The binder covers a patch of the target built from two neighboring parts: a long loop, rich in both greasy and basic side chains, and a short helix with more loop beside it. The target is a 2OG-Fe(II) oxygenase from Flavobacteriales, and the chain shown may be only one domain of it. Enzymes of this family use iron and 2-oxoglutarate to oxidize their substrates. The structures here are computed models, and every reported effect on binding likewise comes from a computed interface score, not from an experiment.

Target sequence: MIQGLLDKGFESVDNWLTAEQLNGLRKSLLTRYQNDNFRVAGIGNKDNLQTAKRVRNDQIHWLETSKADDNEKTFLNQINHFVQYLNETCMAGLKSFEFHHAVYEQGSFYKKHVDQFVNDDSRQFSVVLYLTEAWSEGDGGELLLYTNNNTVSKVQPLPGRLVFFKSTLPHEVLTSNITRLSVTGWLKNRA

Starting binder, a 65-residue minibinder: DELYYQARFYKEDISDEDLKEIINFLKKNGMEYDVDDAFPEFLSVYFWATEEELKEVEKFIKKFR

A model of the two together, with the target as the first chain:
């Protein structure tokens, strides 16, 4: 796990949660989505959605600890353990995290970008847990990671797969031909 | 080759006039941009830039921290 992060800037782990935990978290996402609690990511309040859709058109819902349900708390507890693991094994200096549910409806994508802010290095690692019920070749929504040596790696969004990468790593989400579900967030070096 | 970058500001640290200056800088330099102000604490400015353009943005926005 840590060696892939050091060598290529990312790593993935299958079966991050039990099937029951994964199904519960997916249900929580879908319940919030059905209740219209999501917003379109990466757009301002002043303008319509049309301009932002050229770059990304996923929908998100931020998780707040005070409002998290039992399934979401289980996930956040696992993330806290992962942060402790990273701090103990590679001195990562992580102090906090932030996560949101994400939905990529059919036709959704996210063009090549960098997650770390240009003026704020708080985001150290990007984390995606895929919640889609089933995925097959041709369904789209793959993650492309552009590594240091000009190599492009493709990560398939298989249910229960967690991928994490340095937040400085350029990446994109290919057009999804199905509704792709995930929990996405960042491990941060300060509160 | 262009990438989609983002800058984040605390709303308490940046005025509407500061935001206008940032937007005008991006426009004058031909960079496409988006603004996300949906969060009560943060204002995020997204922009397409080459590595060279990014360096110029970084220099310009230092004065708003």
């Amino acid at each position: 796990m840590i060696q892939g992060l050091l060598d290529k800037g990312f790593e993935s782990v299958d079966n991050w949660l039990t099937a029951e935990q994964l199904n519960g978290l997916r249900k929580s996402l879908l319940t919030r989505y059905q209740n219209d609690n999501f917003r379109v990511a990466g757009i301002g309040n002043k303008d319509n959605l049309q301009t932002a859709k050229r770059v990304r058109n996923d929908q998100i819902h931020w998780l707040e600890t005070s409002k998290a349900d039992d399934n979401e708390k289980t996930f956040l507890n696992q993330i806290n353990h992962f942060v402790q693991y990273l701090n103990e094994t590679c001195m990562a200096g992580l102090k906090s995290f932030e996560f949101h549910h994400a939905v990529y409806e059919q036709g959704s994508f996210y063009k090549k970008h960098v997650d770390q802010f240009v003026n704020d290095d708080s985001r150290q690692f990007s984390v995606v847990l895929y919640l889609t019920e089933a995925w097959s070749e041709g369904d789209g929504g793959e993650l492309l990671l552009y590594t240091n040596n000009n190599t492009v790696s493709k990560v398939q969004p298989l249910p229960g797969r967690l991928v994490f990468f340095k937040s400085t790593l350029p990446h994109e989400v290919l057009t999804s031909n199905i509704t792709r579900l995930s929990v996405t967030g960042w491990l941060k070096n300060r509160a | 080759d262009e990438l989609y970058y983002q800058a984040r500001f605390y709303k308490e640290d940046i005025s509407d006039e500061d935001l206008k200056e940032i937007i005008n800088f991006l426009k004058k330099n031909g960079m496409e941009y988006d603004v996300d102000d949906a969060f009560p604490e943060f204002l995020s400015v997204y922009f397409w830039a080459t590595e060279e353009e990014l360096k110029e943005v970084e220099k310009f926005i230092k004065k708003f921290r």

In the starting model, the binder's first strand ran along the target loop from Y110 to N119. Binder Y4 and Q6 paired backbone to backbone with target K112, V114 and V118, while L3, Y5 and R8 added side-chain contacts. Binder F47 and L54 also reached V118, and I61 touched N119. On the other side, binder E32 and D36 formed salt bridges with target R54 and R39, close to the helix that carries T51, A52 and V55. F39 rested on R39 and W62.

Each trial below began from the parent sequence, meaning the best design so far. Swaps were carried forward only when the result was predicted to bind better.

## Trial 1: R8Y and R65K

Upon R8Y and R65K, the complex with the target was predicted to form less readily than with the parent sequence, which stayed unchanged. In the parent, R8 on the first strand lay against target F117, and its backbone hydrogen-bonded to N119. Its positive charge also sat near that of target R123. R65, in the binder's terminal loop, only grazed N119. The model gave no reliable placement for the variant, so its new contacts cannot be read. Easing the repulsion from R123 evidently did not rescue the pair, and the contacts do not show which swap did the harm.

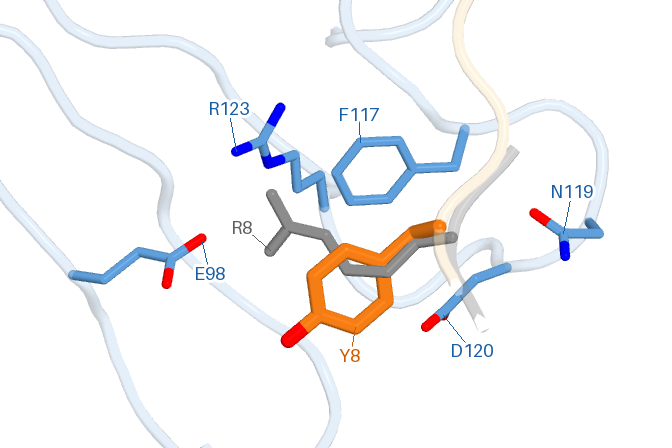
Binder R8Y, with the old side chain in gray, the new one in orange and target residues E98, F117, N119, D120 and R123 in blue. Throughout, dashed lines are the polar contacts of just the one model drawn; a bond that most other predictions lack is treated as absent in the text.

## Trial 2: E58W

The binder with E58W was predicted to be a weaker hit than the parent sequence, so E58 was kept. This position is on the second helix, where E58 merely skimmed target V118. W58 made fuller contact with V118 and N119. Elsewhere, however, Q6 lost its side-chain hydrogen bond to the backbone of D115, and I61 lost its contact with N119. The bulk of tryptophan probably gained its own contacts at the expense of its neighbors'.

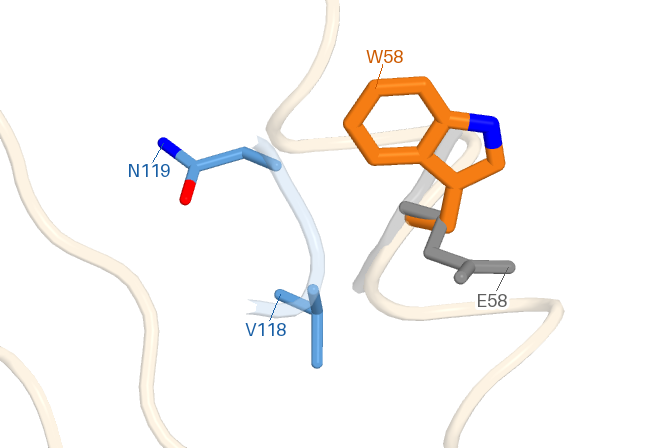
Binder E58W beside target residues V118 and N119.

## Trial 3: A7G, F9R, L19A and D34N

After A7G, F9R, L19A and D34N, the binder was predicted to show a large loss in affinity relative to the parent sequence, which was retained. None of the four original residues was a major contact. A7 and F9, on the first strand, lightly touched the F117 to N119 stretch, and D34, on the second strand, brushed T51 and A52. L19, on the first helix, had no steady contact with the target at all. The variant had no trustworthy bound pose. One possible reason is that shrinking L19 and placing a charge at position 9 disturbed the binder's own greasy packing, but four simultaneous swaps cannot be untangled.

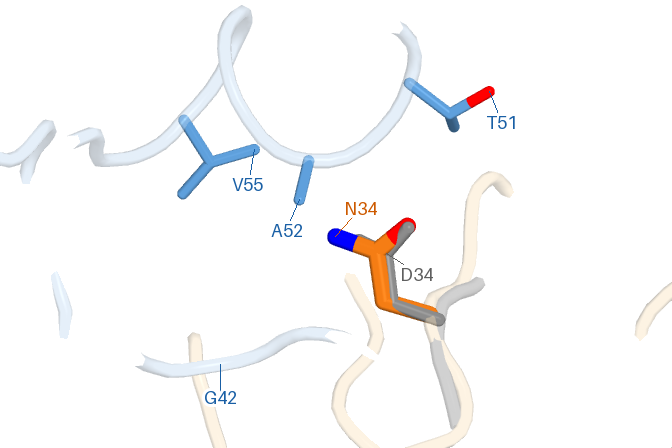
Binder D34N, laid onto the parent pose, near target residues G42, T51, A52 and V55.

## Trial 4: F9N

With F9N applied to the binder, predicted binding went down sharply, and the parent sequence stood. This was a single swap, so the loss belongs to position 9. F9 did no more than graze target N119, and the model could not place the variant with confidence. So slight a contact does not explain so large a drop. Replacing a greasy aromatic ring with a small polar side chain may have weakened the binder's own fold, though the contacts alone cannot confirm it.

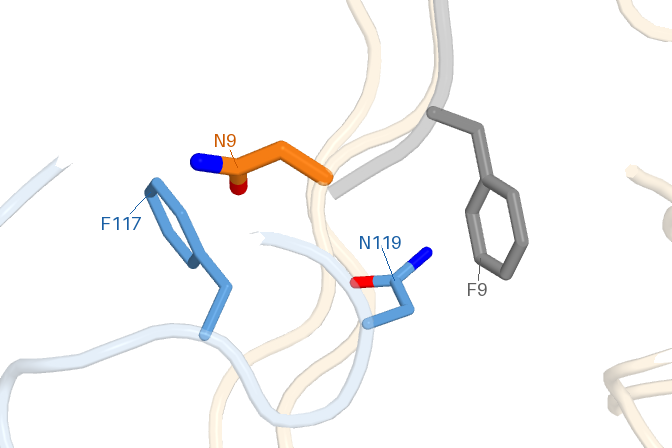
Binder F9N, laid onto the parent pose, near target residues F117 and N119.

## Trial 5: A7R, R8M, D37P and R65N

Binding of the binder after A7R, R8M, D37P and R65N was predicted to be far worse than that of the parent sequence, which was kept. R8 again lost its place against F117 and its backbone hydrogen bond to N119, as no dependable pose emerged. A7 had been a small residue just touching F117, V118 and N119, while D37, in a loop, had skimmed I43, G44 and N45. Arginine is much larger than alanine and may not have fitted so close to the target, but the share of each swap is unknown.

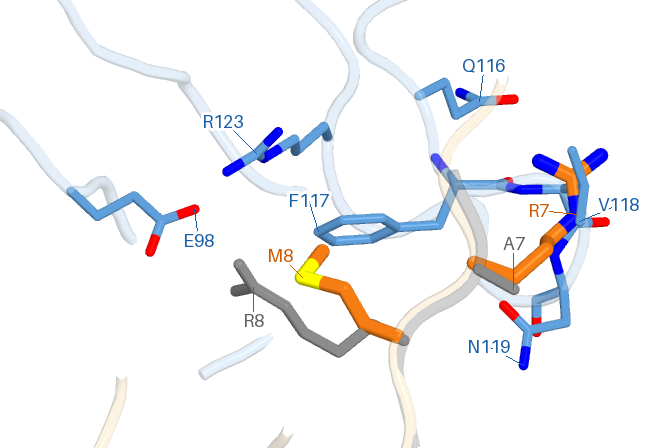
Binder R8M and A7R, laid onto the parent pose, near target residues E98, Q116, F117, V118, N119 and R123.

## Trial 6: Y5W and D34H

Taken together, the Y5W and D34H swaps were predicted to bind the target more tightly than the parent sequence, and both were carried forward. On the first strand, W5 kept the contacts of Y5 with target V114 and V118. On the second strand, D34 had barely met T51 and A52, whereas H34 lay against N48, T51 and A52 and its side chain hydrogen-bonded to the backbone of G42. Nearby, the backbone of V35 gained a hydrogen bond to N48 and D36 gained contact with G42, while F39 let go of R39. The larger ring at position 34 probably helped fill the space by the helix, but the two swaps were not tested apart.

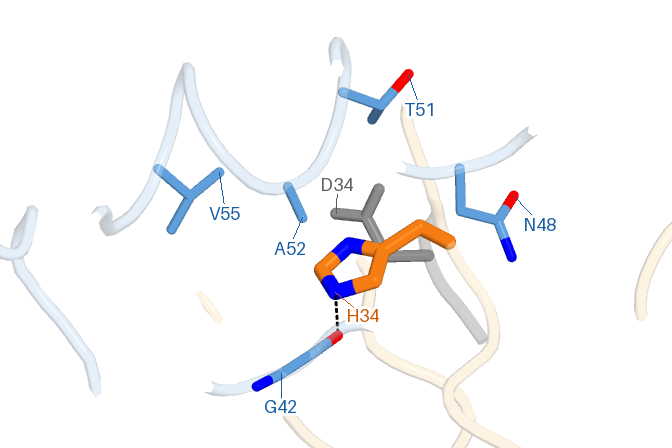
Binder D34H near target residues G42, N48, T51, A52 and V55.

## Trial 7: Q6P

Upon Q6P, the complex was predicted to form more readily than with the parent sequence, and P6 was carried forward. Q6, in the middle of the first strand, had packed on target F117 and paired through its backbone with V118. P6 kept both contacts and added V114. Not every change was a gain: E32 lost its salt bridge with R54, and H34 lost its hydrogen bond to G42 while picking up V55. The likeliest reason for the improvement is that a compact, nonpolar side chain suits the greasy surface offered by V114 and F117.

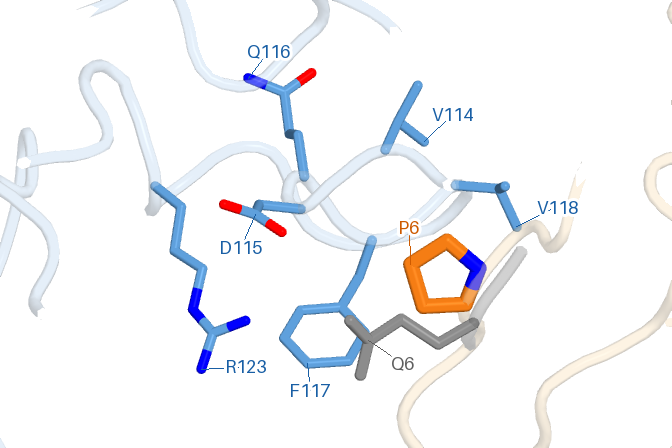
Binder Q6P near target residues V114, D115, Q116, F117, V118 and R123.

## Trial 8: E58A and I61V

The binder with E58A and I61V was predicted to be a much weaker hit than the parent sequence, which remained in place. Both positions are on the second helix. E58 had touched V118 lightly and I61 had packed on N119; neither replacement kept a steady contact with the target. L3, on the first strand, also lost V114. Both new side chains are smaller, so they probably left this edge of the interface thinly covered, although the pair does not show which loss mattered more.

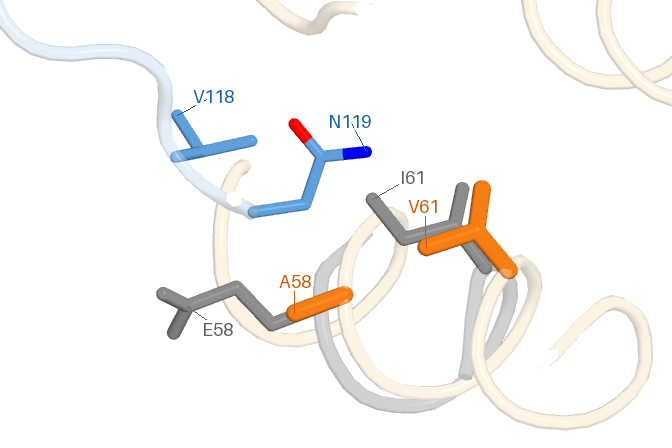
Binder I61V and E58A near target residues V118 and N119.

## Trial 9: D1Y, L3F, D36P and Y46I

After D1Y, L3F, D36P and Y46I, the binder was predicted to show a large loss in affinity relative to the parent sequence, which was retained. At the start of the chain, D1 had formed a salt bridge with target K112, and L3 had packed on K112, H113 and V114. D36 had touched G42, and Y46, on the third strand, had skimmed Y110 and F117. No believable pose was found for the variant. Tyrosine carries no negative charge to offer K112, which may be part of the loss, but the other three swaps are equally open to blame.

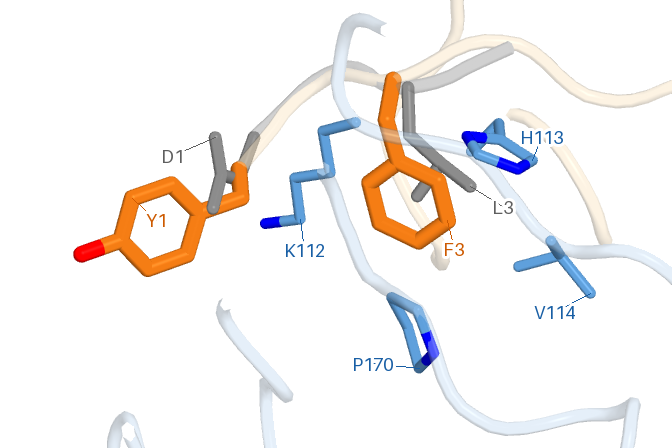
Binder L3F and D1Y near target residues K112, H113, V114 and P170.

## Trial 10: P6F, A7R, V35W and W48L

With P6F, A7R, V35W and W48L applied together, predicted binding fell steeply, and the parent sequence stayed as it was. P6 had packed on V114 and F117 while pairing with V118. A7 had lain lightly along F117 to N119, V35 had brushed G42, G44 and N48, and W48 had skimmed K112. The model again offered no secure arrangement. Three of the swaps put larger side chains where the binder lay close to the target, so crowding is a fair guess, though not one that singles out a position.

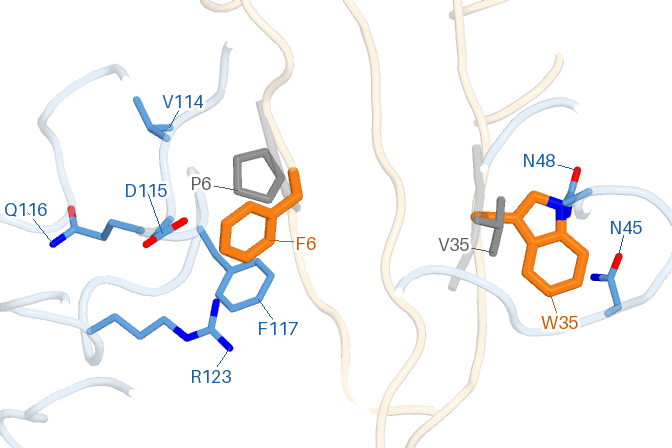
Binder P6F and V35W, laid onto the parent pose, near target residues N45, N48, V114, D115, Q116, F117 and R123.

## Trial 11: H34Y

Binding of the binder after H34Y was predicted to be on par with that of the parent sequence, so H34 was kept for the time being. H34 had packed on target A52 and V55. Y34 held both and added T51, while I61, far along the chain, lost its contact with N119. Both side chains are aromatic rings with some polar character, which may be why they served about equally well beside this helix.

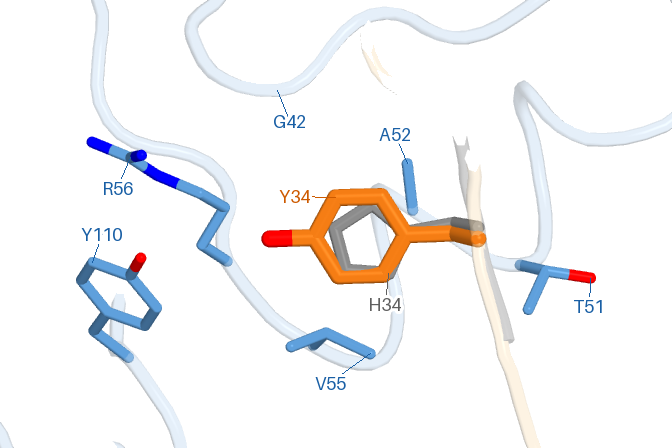
Binder H34Y near target residues G42, T51, A52, V55, R56 and Y110.

## Trial 12: Y4W, H34Y, F39H and L54A

Taken together, Y4W, H34Y, F39H and L54A were predicted to bind the target more tightly than the parent sequence, and all four were carried forward. W4 kept V55, H113 and the backbone pairing with K112 and V114, but gave up K111. Y34 now reached T51, A52, V55 and R56. H39 stayed against W62, while A54 had only a faint touch on V118 where L54 had packed. Elsewhere, R8 gained a salt bridge with E98, E32 regained its own with R54, and P6 added Q116. These two pairs of opposite charges may have contributed, but the gain belongs to the set, not to any one swap.

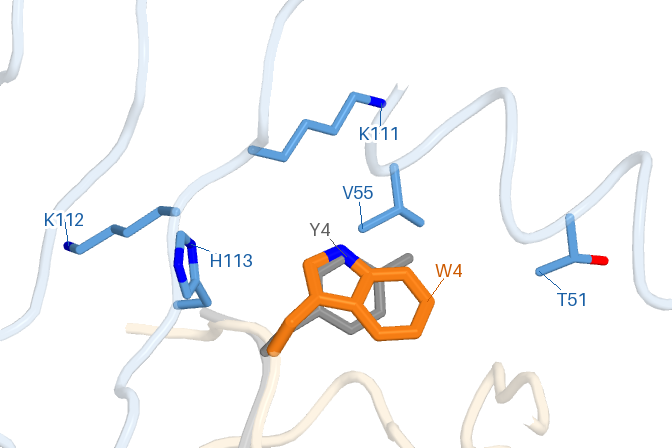
Binder Y4W near target residues T51, V55, K111, K112 and H113.

## Trial 13: P6M, Y34L, D37Q and E58V

Upon P6M, Y34L, D37Q and E58V, the complex was predicted to form less readily than with the parent sequence, which was kept. M6 held F117 and the pairing with V118, but exchanged V114 and Q116 for D115. L34 kept A52 and V55 but lost T51 and R56. V58 still packed on V118, as E58 had, and Q37 made only passing contacts. The lost coverage at positions 6 and 34 fits the result, without dividing the blame.

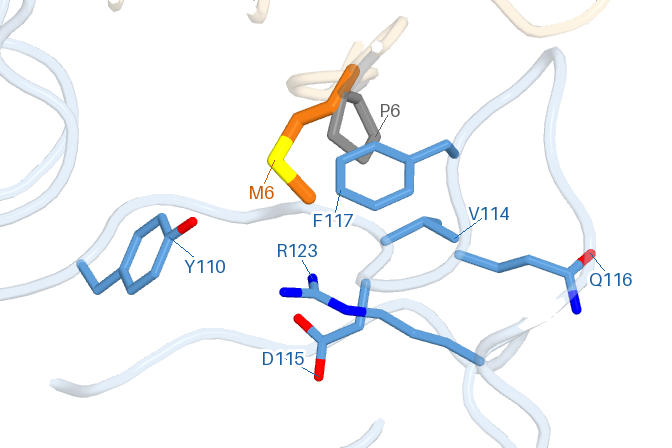
Binder P6M near target residues Y110, V114, D115, Q116, F117 and R123.

## Trial 14: P6I

The binder with P6I was predicted to be a far weaker hit than the parent sequence, so P6 remained. I6 still packed on F117 and paired with V118, but it lost V114 and Q116. Farther off, Y34 let go of R56 and V35 lost its hydrogen bond to N48, while Y46 gained one to R56. Isoleucine is as greasy as proline, so greasiness alone did not satisfy this site. The lost contacts point the right way but hardly account for so large a drop.

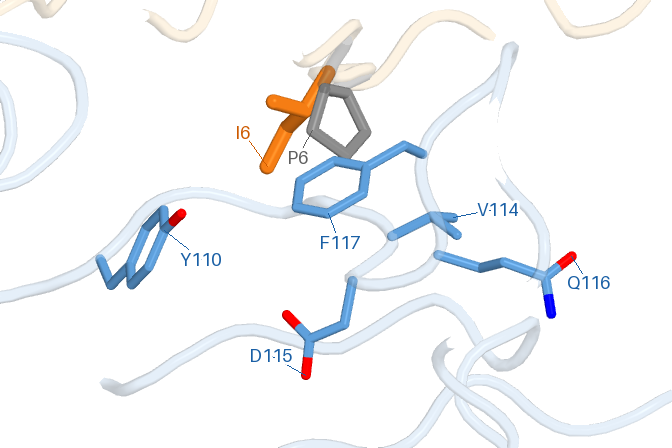
Binder P6I near target residues Y110, V114, D115, Q116 and F117.

## Trial 15: P6Q and Y34D

After P6Q and Y34D, the binder was predicted to show parity in affinity with the parent sequence, and neither swap was carried forward. Q6 kept F117 and V118, and its side chain hydrogen-bonded to the backbone of V114. D34 gave up T51, A52 and R56, but its side chain hydrogen-bonded to the backbone of G44 and V55. E32 lost its salt bridge with R54. New polar bonds probably made up for the lost packing, though either swap could be hiding the effect of the other.

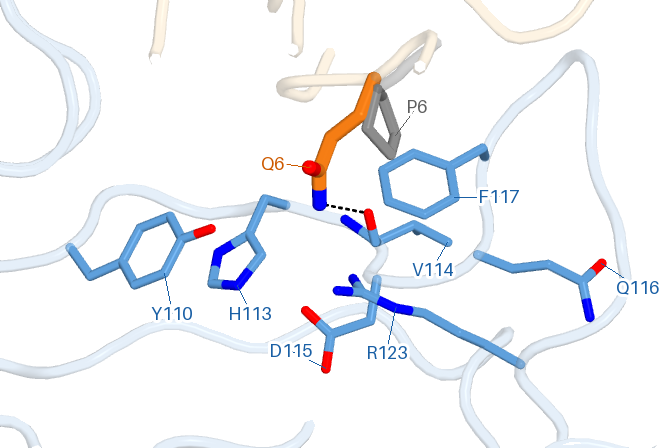
Binder P6Q near target residues Y110, H113, V114, D115, Q116, F117 and R123.

## Trial 16: L3W and A38G

With L3W and A38G applied, predicted binding stayed flat, and the parent sequence was unchanged. W3 touched the same four target residues as L3: K112, H113, V114 and P170. G38, in a loop, swapped faint touches on R39, I60 and W62 for one on I43. D36 gained a salt bridge with R39, while Y34 lost R56. The unchanged contacts at position 3 fit the level result.

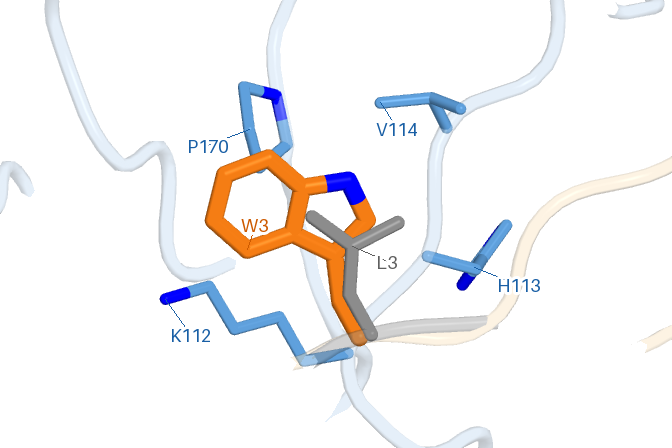
Binder L3W near target residues K112, H113, V114 and P170.

## Trial 17: R8L, S44F, F47K and I61A

Binding of the binder after R8L, S44F, F47K and I61A was predicted to be far worse than that of the parent sequence, which was kept. R8 had held a salt bridge with E98, contact with F117 and a backbone hydrogen bond to N119. F47, on the third strand, had packed on V118, I61 on N119, and S44 had brushed F117. The variant had no reliable pose. Leucine cannot pair with the charge of E98, and lysine is a poor match for greasy V118; either may have contributed.

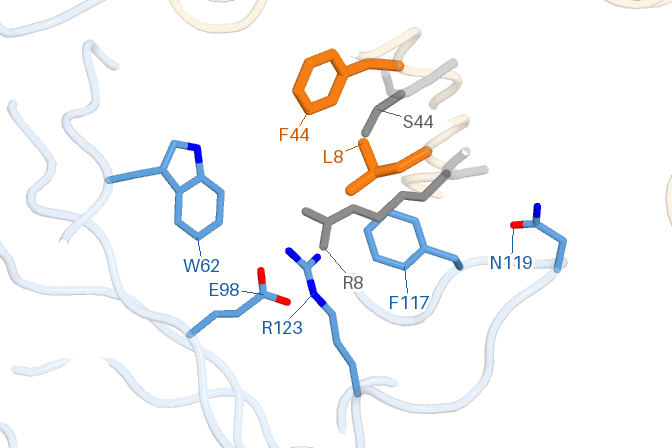
Binder R8L and S44F, laid onto the parent pose, near target residues W62, E98, F117, N119 and R123.

## Trial 18: L3I

Taken alone, the L3I variant was predicted to bind the target about as tightly as the parent sequence, and L3 stayed. I3 packed on K112, H113, V114 and P170, exactly as L3 had. The two side chains are alike in size and greasiness, which probably explains the match.

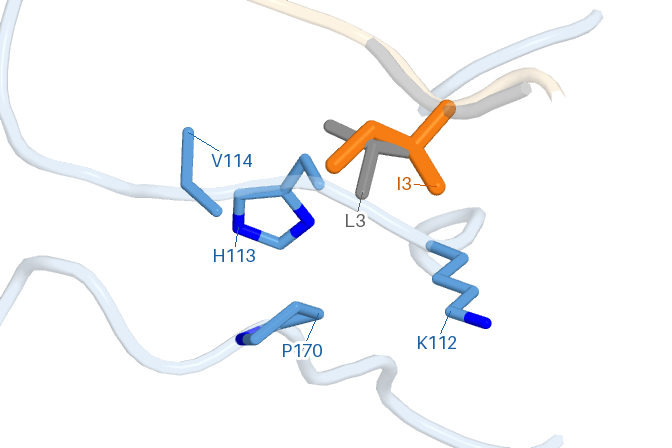
Binder L3I near target residues K112, H113, V114 and P170.

## What this target wants from a binder

The best design overall was the parent sequence set by trial 12. It differs from the start by Y4W, Y5W, Q6P, D34Y, F39H and L54A, and was predicted to bind far better.

Best binder sequence: DELWWPARFYKEDISDEDLKEIINFLKKNGMEYYVDDAHPEFLSVYFWATEEEAKEVEKFIKKFR

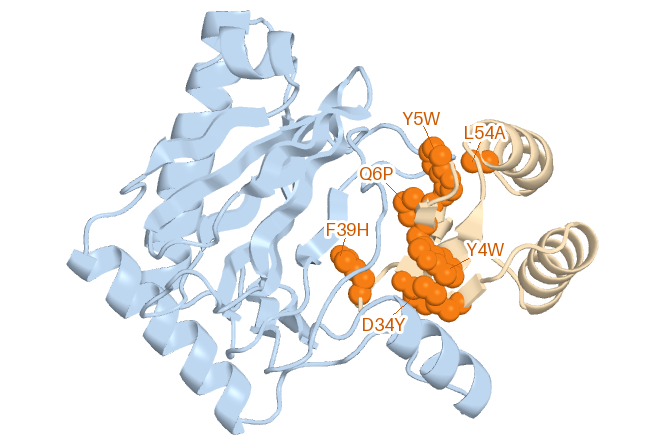
The whole complex, with the target in pale blue, the binder in pale orange and the side chains that differ from the start as orange spheres.

The predictions favor a first strand that pairs with the target loop from K112 to V118 and presents mostly nonpolar side chains to it. Position 3 wants a greasy residue and is tolerant: leucine and isoleucine scored alike, as did tryptophan alongside A38G. Tryptophan at positions 4 and 5 belonged to improved sets, but was never tested alone. Position 6 is more exacting. Proline improved on glutamine, and isoleucine was much worse; glutamine held level later only in company with Y34D.

Arginine at position 8 is best kept, since it can meet E98. Tyrosine, methionine and leucine there all appeared in losing sets, though never alone. F9 should also stay, even though it hardly meets the target, because F9N by itself was predicted to be very costly.

Beside the target helix, position 34 favors an aromatic side chain that can cover T51, A52 and V55. Histidine and tyrosine were equivalent, and aspartate was workable in one pairing. Acidic residues at 32 and 36 suit the basic R54 and R39, but those salt bridges came and went, so their worth is less certain. On the second helix, E58 and I61 are safest left alone: tryptophan at 58 was worse by itself, and smaller residues at either position appeared only in losing sets. F47, resting on V118, is likewise best left greasy.